Engineer: The target is a DUF1572 family protein from the Bacteroidota/Chlorobiota group.

Target sequence: MKYITSQYQKYLESLKKEISLYQNENDLWKLTGDLKNSPGNLALHLCGNLKHNIGSVIGKNGYVRDRDLEFSAKGISKAEILEDIESTTNVVIPILDSLTDDDLIEPFPEASHGEDQAIYDALVRLALHLGYHVGQINYHRRILFAD

Starting minibinder: SKLSDEEALELFRAIMALGEDGDEPPVKSFKAVKKLANELGFSDENFDKLLLELFGALMEMDSEEEIVAFIRKFHN

Predicted complex (target, then binder):
């Protein structure tokens, strides 16, 4: 479990770093390259996704997700996005740290599209989703700032 | 390692396709890619480690050669 938690912490720190590197906040809401979602929307989506799946489903903390807002929101400040990432980190990391090896083999409490999975497998799938989108934000930023 | 460059790139493309949806990959699609990895000789444990580390490493890679080398690290 410590290995998985360290990867989540690494990716959440990378997400925060990537968003922080946007000097012009309007660029967070631009589409570029082959990306279908802006970095701002991707960051909001990642925060909502992790707070739901780890905070609410695993941690039972009562978070209520608004997925449509994650993709429709525009013009939220960089500072507000960074605060959301920090809030998400502060929810996710303690819950992951509390999980034992015996917890990992238990069923994930919410079926995904009618498919059951262990908590371990859900955490790998969610980490892939997180890492992929951090990579997309990195790609978007590098395109915009390429000489 | 008995993993060819083409097999490593096939697996890489399958992993990248999992991320294209804008949400976490469907369980069925995730299982299908893990099955491909097992057929190519990856243990479940090593494939999971690859998935957990790949996207962080990709941000620092510039070539297919680097991608193949990274994937091969998990093939034994």

Analyst: The structures and binding effects discussed here may be plausible, but all are predictions rather than measurements.

Engineer: What happens with E24P in a binder loop, together with E53K and F55W in helix 3?

Analyst: The variant ranks far below the starting design, which remains our template. Pro24 loses the glutamate's hydrogen bond to target Asn49, and Lys53 loses the one to target Tyr3. Trp55 keeps the phenylalanine's contacts. The missing bonds may matter, but no single edit can be blamed.

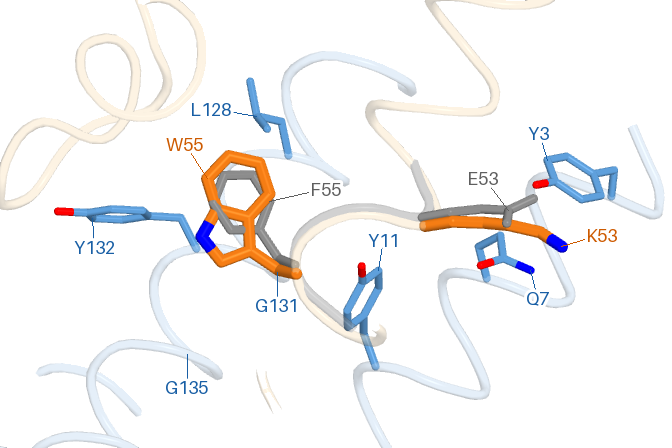
F55W and E53K near target Tyr3, Tyr11, Leu128 and Tyr132, with old side chains gray, new ones orange and target residues blue. Throughout, dashed lines are the polar contacts of just the one model drawn; the text goes by what most predictions agree on, which may be fewer bonds.

Engineer: What about G19S, in helix 1?

Analyst: It scores level with the template and is not kept. Glycine only grazes the target, whereas serine rests against target Tyr132. Binder Glu24 also gains a salt bridge to target Arg125, but binder Phe55 loses its backbone hydrogen bond to target Tyr11, so the changes may cancel.

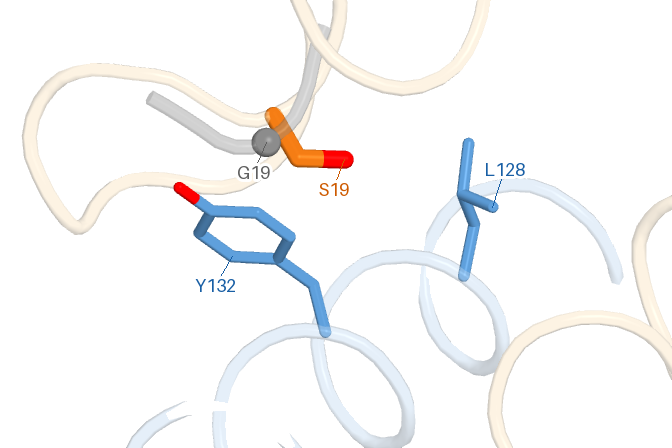
G19S beside target Leu128 and Tyr132.

Engineer: How does F55V fare?

Analyst: It underperforms badly in silico. Phenylalanine spreads across target Tyr11, Leu128, Gly131 and Tyr132, while valine reaches only Gly131 and loses the backbone hydrogen bond to Tyr11. This short, branched side chain seems to fit the hydrophobic patch poorly.

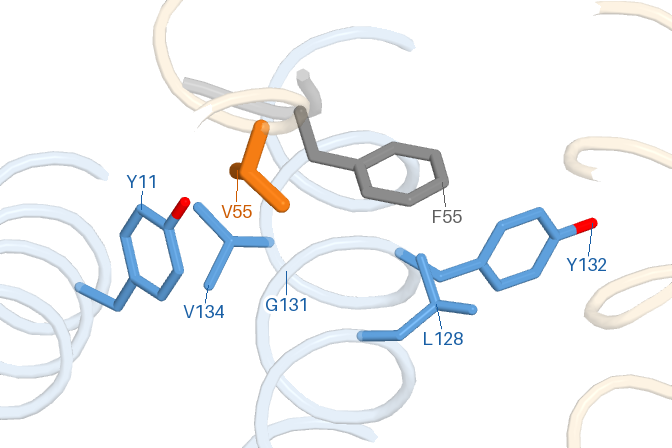
F55V with target Tyr11, Leu128, Gly131 and Tyr132.

Engineer: Suppose we combine E20A in helix 1, D23M in the following loop, and E53K.

Analyst: That comes out far behind in the prediction. Met23 lies against target Arg67 but cannot form the aspartate's salt bridge, and Lys53 again lacks the hydrogen bond to target Tyr3. Binder position 20 skims target Tyr132 either way. Both polar losses are plausible causes, though this variant cannot separate them.

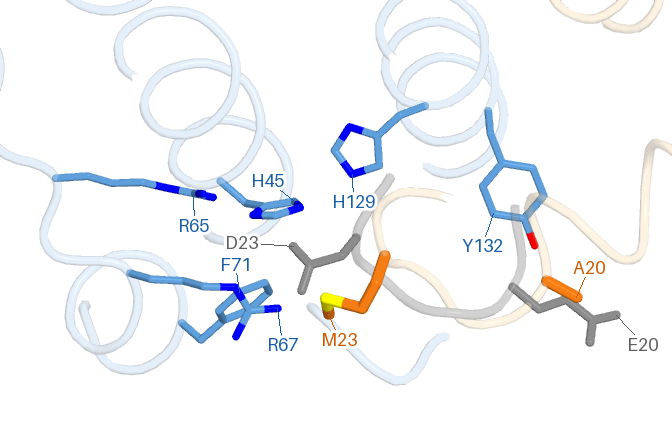
D23M and E20A near target His45, Arg67, His129 and Tyr132.

Engineer: And E24I alone?

Analyst: The ranking hardly moves, so the template stays. Isoleucine gives up the hydrogen bond to target Asn49 and the contact with His129, settling against target Arg125 and Leu126. Nonpolar packing can apparently make up for the polar contact here.

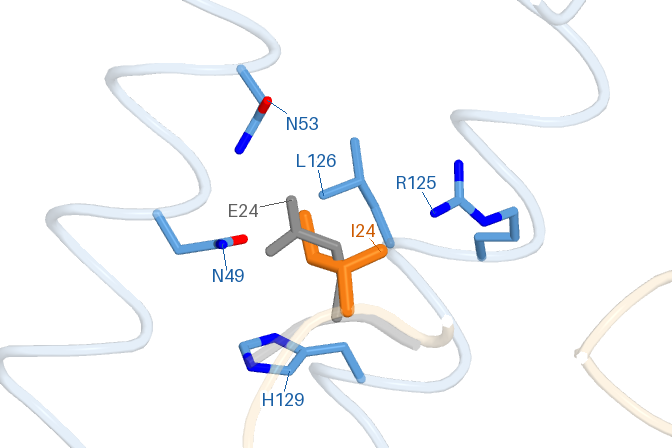
E24I among target Asn49, Arg125, Leu126 and His129.

Engineer: What does D23S do next door?

Analyst: It ranks lower. Serine still hydrogen-bonds to target Arg67, but the salt bridge is gone. A neutral hydroxyl is probably a poorer partner for the positive arginine than a carboxylate, which also fits the variant containing Met23.

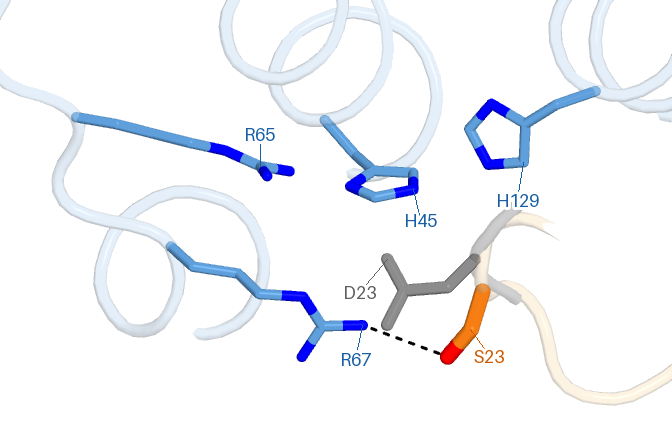
D23S with target His45, Arg65, Arg67 and His129.

Engineer: How about D62W, in the loop after helix 3?

Analyst: The modelled interface deteriorates. Aspartate forms a salt bridge with target Arg142, which tryptophan scarcely reaches. The large ring seems to offer too little packing to replace the charge pair, despite some contacts gained elsewhere.

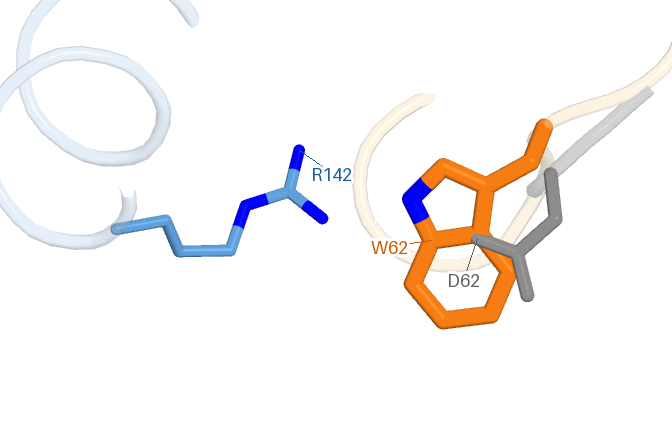
D62W beside target Arg142.

Engineer: Back in helix 1, what comes of G19K?

Analyst: It scores far below the template. Lysine meets target Tyr132, but binder Met16 loses that residue, and binder Leu18 and Pro25 both lose target Leu128. Since serine is tolerated, the long, charged chain probably disturbs its neighbours' packing.

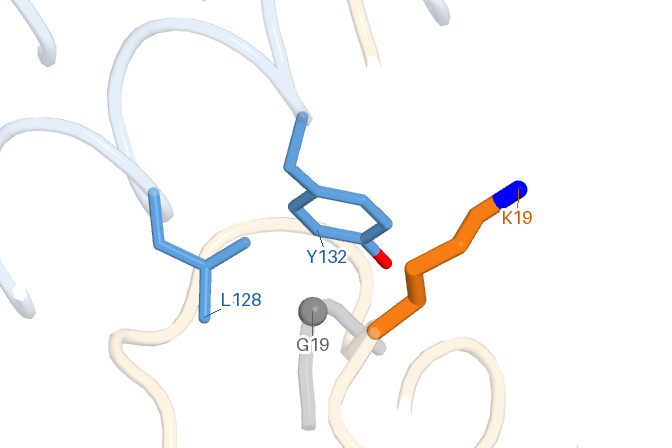
G19K next to target Leu128 and Tyr132.

Engineer: What is the effect of L52E, in helix 3?

Analyst: The variant ranks much lower. Leucine sits against target Tyr3, with its backbone hydrogen-bonded to target Tyr11. With glutamate, the binder cannot be placed reliably, so its new contacts are unknown. The cost of burying a charge is a likely explanation.

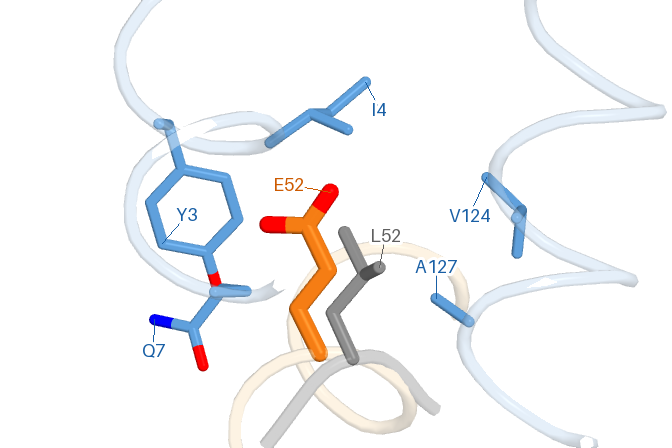
L52E laid onto the template's pose, near target Tyr3, Ile4, Gln7 and Val124.

Engineer: And F55P, in the same helix?

Analyst: It outperforms the template in silico and takes its place. Proline retains target Tyr11, Leu128 and Gly131, though it loses Tyr132 and the backbone hydrogen bond. Elsewhere, binder Glu24 gains a salt bridge to target Arg125, and binder Lys28 and Lys31 reach target Glu115 and Asp116, respectively. Proline often strains a helix, but its compact ring may seat on this patch in a way valine does not.

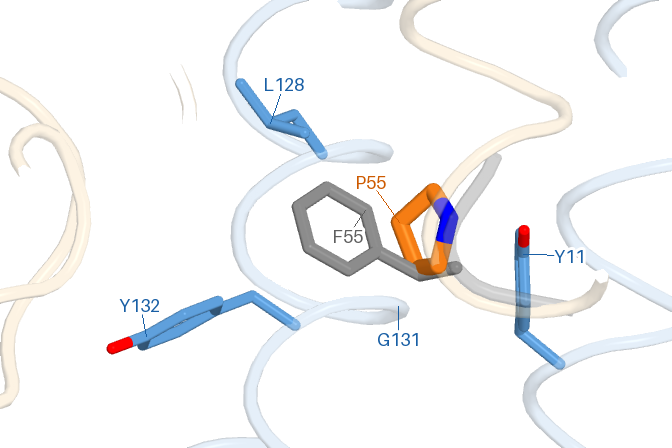
F55P with target Tyr11, Leu128, Gly131 and Tyr132.

Engineer: With Pro55 in place, how does L52K do?

Analyst: It falls far behind in the prediction. The leucine now contacts target Tyr3 and Val124, while the lysine variant yields no trustworthy binding arrangement. Both charges fare badly here, suggesting that the site needs a hydrophobic side chain.

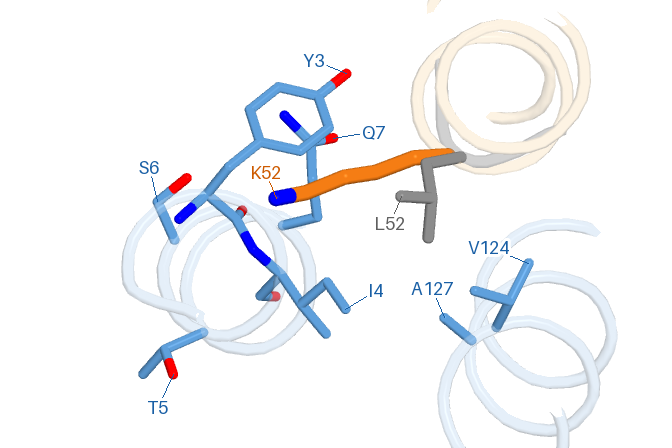
L52K laid onto the template's pose, near target Tyr3, Ile4, Gln7 and Val124.

Engineer: What about D48S, a turn earlier in helix 3?

Analyst: It ranks about the same and is set aside. Serine drops the hydrogen bond to target Tyr120, stays against that residue and adds contact with target Val124. The aspartate's charge and hydrogen bond appear dispensable.

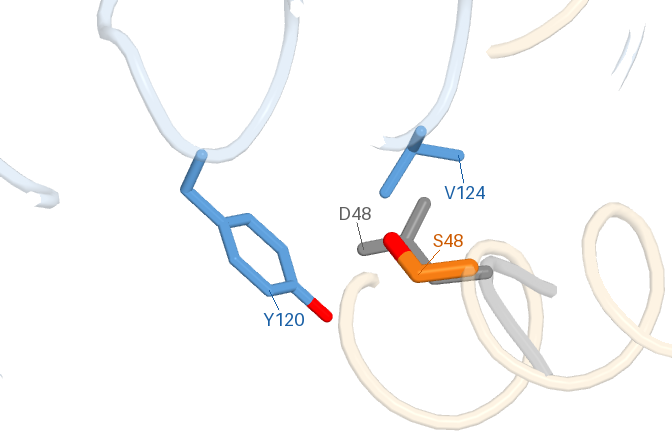
D48S beside target Tyr120 and Val124.

Engineer: Where does E53G land?

Analyst: It scores below the template. Glutamate both leans on target Tyr3 and hydrogen-bonds to it, whereas glycine merely brushes target Gln7 and Tyr11. Binder Leu52 also loses target Val124. The lost contacts probably matter, and glycine's flexibility may loosen the helix too.

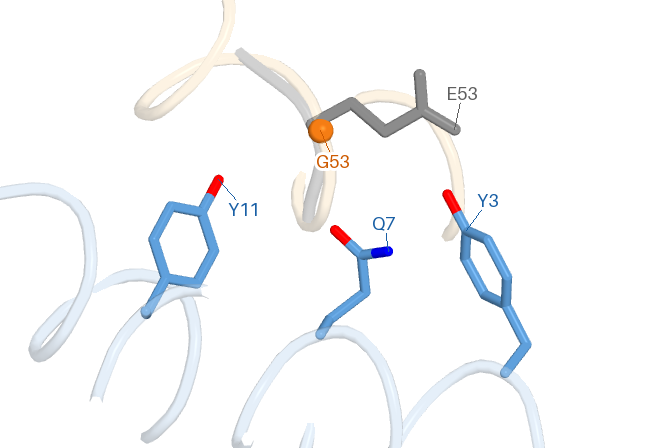
E53G with target Tyr3, Gln7 and Tyr11.

Engineer: Now take two loop edits, K2N and P26S, together with D48S.

Analyst: This variant ranks higher, and all three edits enter the template. Binder position 2 has no stable target contact before or after, position 26 only skims target Arg125, and Ser48 behaves as before. Binder Ile15, Phe30 and Leu52 gain contacts with target Leu128, Asp121 and Gln7, respectively. D48S alone is neutral, so the loop edits presumably contribute, but their own contacts do not explain how.

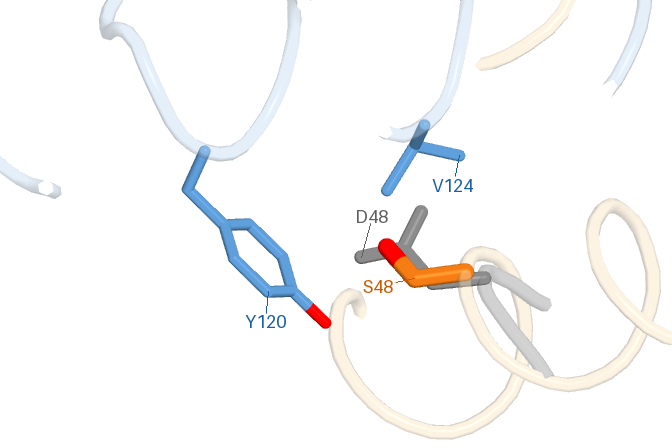
D48S with target Tyr120 and Val124.

Engineer: What does G19A do on that template?

Analyst: The modelled interface improves, and Ala19 is carried forward. Alanine nestles against target Leu128 and Tyr132, where glycine makes almost no contact. Binder Glu20 also meets Tyr132, and the backbone hydrogen bond to target His45 passes from binder Gly22 to Asp23. A helix-favoring methyl group seems to fill the space without serine's polarity or lysine's bulk.

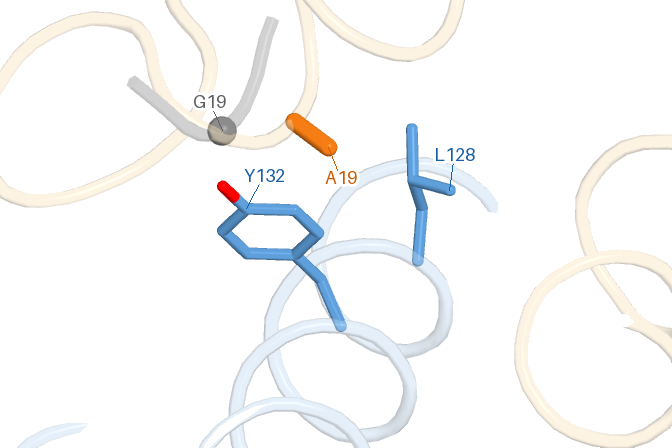
G19A beside target Leu128 and Tyr132.

Engineer: How does M59Q, late in helix 3, compare?

Analyst: It comes out even, so methionine stays. Methionine touches target Val134, Gly135 and Asn138, and its backbone hydrogen-bonds to target Arg142. Glutamine keeps only Asn138. Binder Gly22 regains its bond to target His45, which may offset the losses.

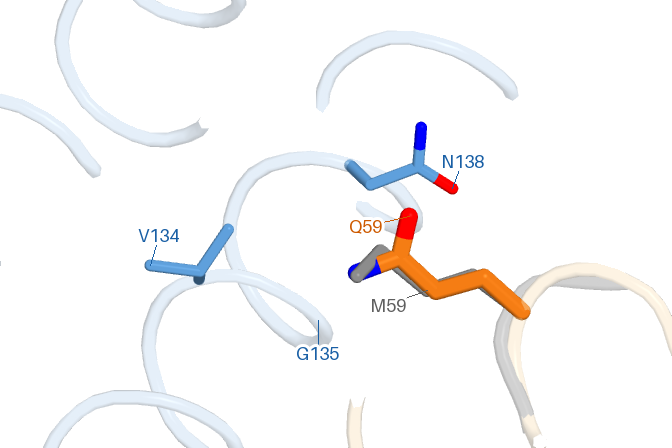
M59Q with target Val134, Gly135 and Asn138.

Engineer: What about M16F in helix 1, combined with E24K and E53S?

Analyst: That underperforms by a wide margin in silico. Binder Glu24 hydrogen-bonds to target Asn49 and Asn53 and pairs with target Arg125. Lysine loses these interactions and puts a positive charge near the arginine. Ser53 also gives up the hydrogen bond to target Tyr3, while Phe16 gains packing against target Tyr132. Charge repulsion is a reasonable suspect, though it is not isolated here.

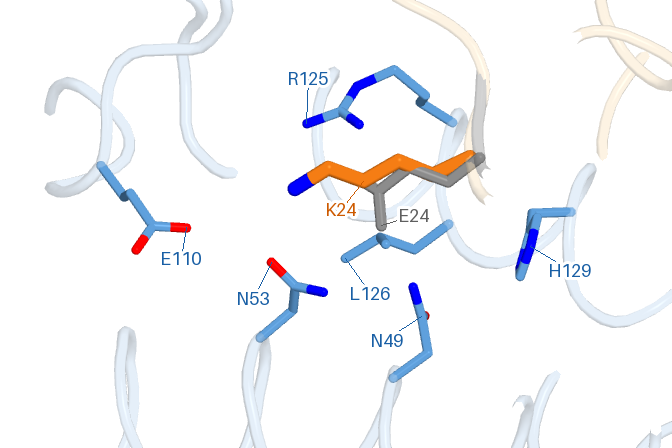
E24K among target Asn49, Asn53, Arg125 and His129.

Engineer: And L54F, in helix 3?

Analyst: The ranking is essentially unchanged, and the edit is not adopted. Leucine only grazes target Tyr11. Phenylalanine reaches target Leu128, but binder Ile15 and Leu51 lose that same residue, so the ring seems mostly to redistribute the packing.

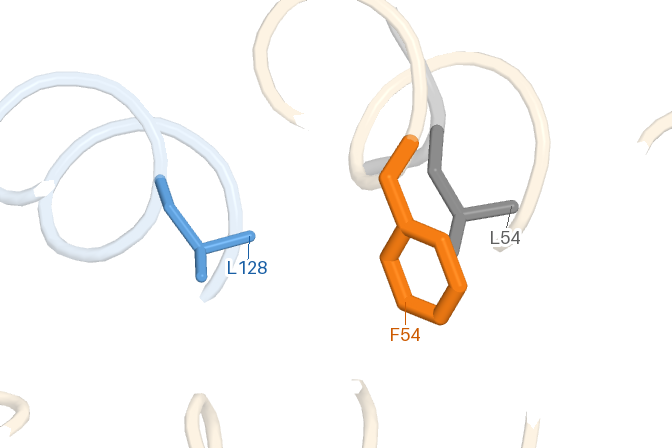
L54F beside target Leu128.

Engineer: What happens with V27I, in helix 2?

Analyst: It scores on a par with the template, which keeps valine. Both side chains lie against target Ser112, Glu115, Gln117 and Arg125, so the extra carbon finds no new partner.

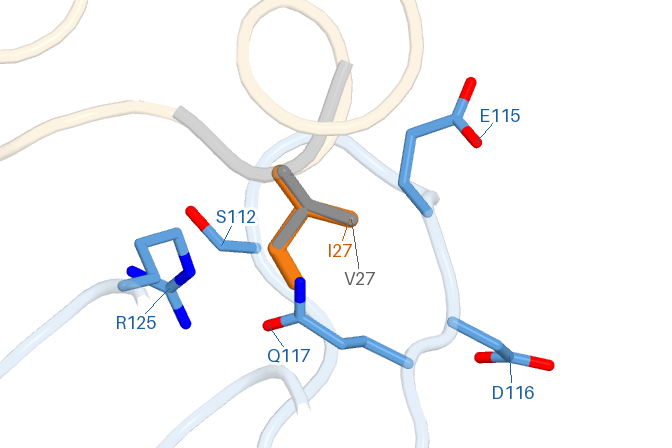
V27I with target Ser112, Glu115, Gln117 and Arg125.

Engineer: Which design is best overall?

Analyst: The one carrying K2N, G19A, P26S, D48S and F55P. It ranks far above the start, and its interface is predicted with confidence.

Final sequence: SNLSDEEALELFRAIMALAEDGDEPSVKSFKAVKKLANELGFSDENFSKLLLELPGALMEMDSEEEIVAFIRKFHN

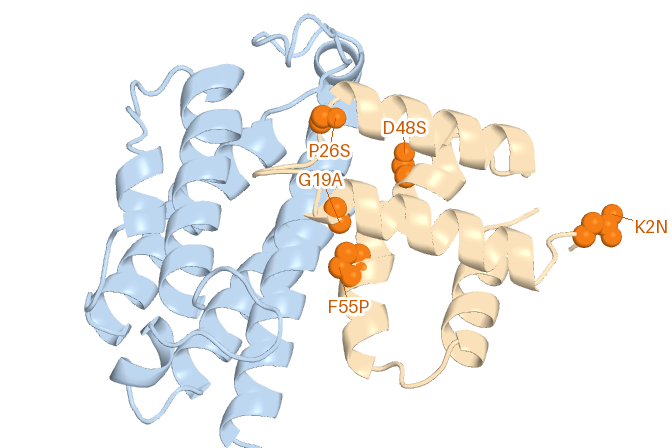
The whole final complex, with the target pale blue, the binder pale orange and side chains that differ from the start as orange spheres.

Engineer: So what does this target want from a binder?

Analyst: The predictions favor closely fitted nonpolar side chains around target Leu128, supplied by binder Ile15, Leu18, Ala19, Leu51 and Pro55. Alanine does best of the residues tried at 19. At 55, shape seems to count for more than size, with proline ahead of phenylalanine and valine far behind. Binder position 52 favors hydrophobic leucine against target Tyr3 and Val124.

Around that core, they favor acidic residues: binder Asp23 for target Arg67, and Glu53 for target Tyr3. Binder Asp62 is preferred to tryptophan, although its starting salt bridge is not among the final contacts. Binder Glu24 suits target Arg125, Asn49 and Asn53, yet isoleucine is tolerated there in the starting design. Binder positions 27, 48, 54 and 59 accept the replacements tried.

On the binder, the predictions argue against either charge at 52, lysine at 19, valine at 55, glycine at 53 and removing the negative charge at 23. Less certainly, they also disfavor a positive charge at 24, facing target Arg125.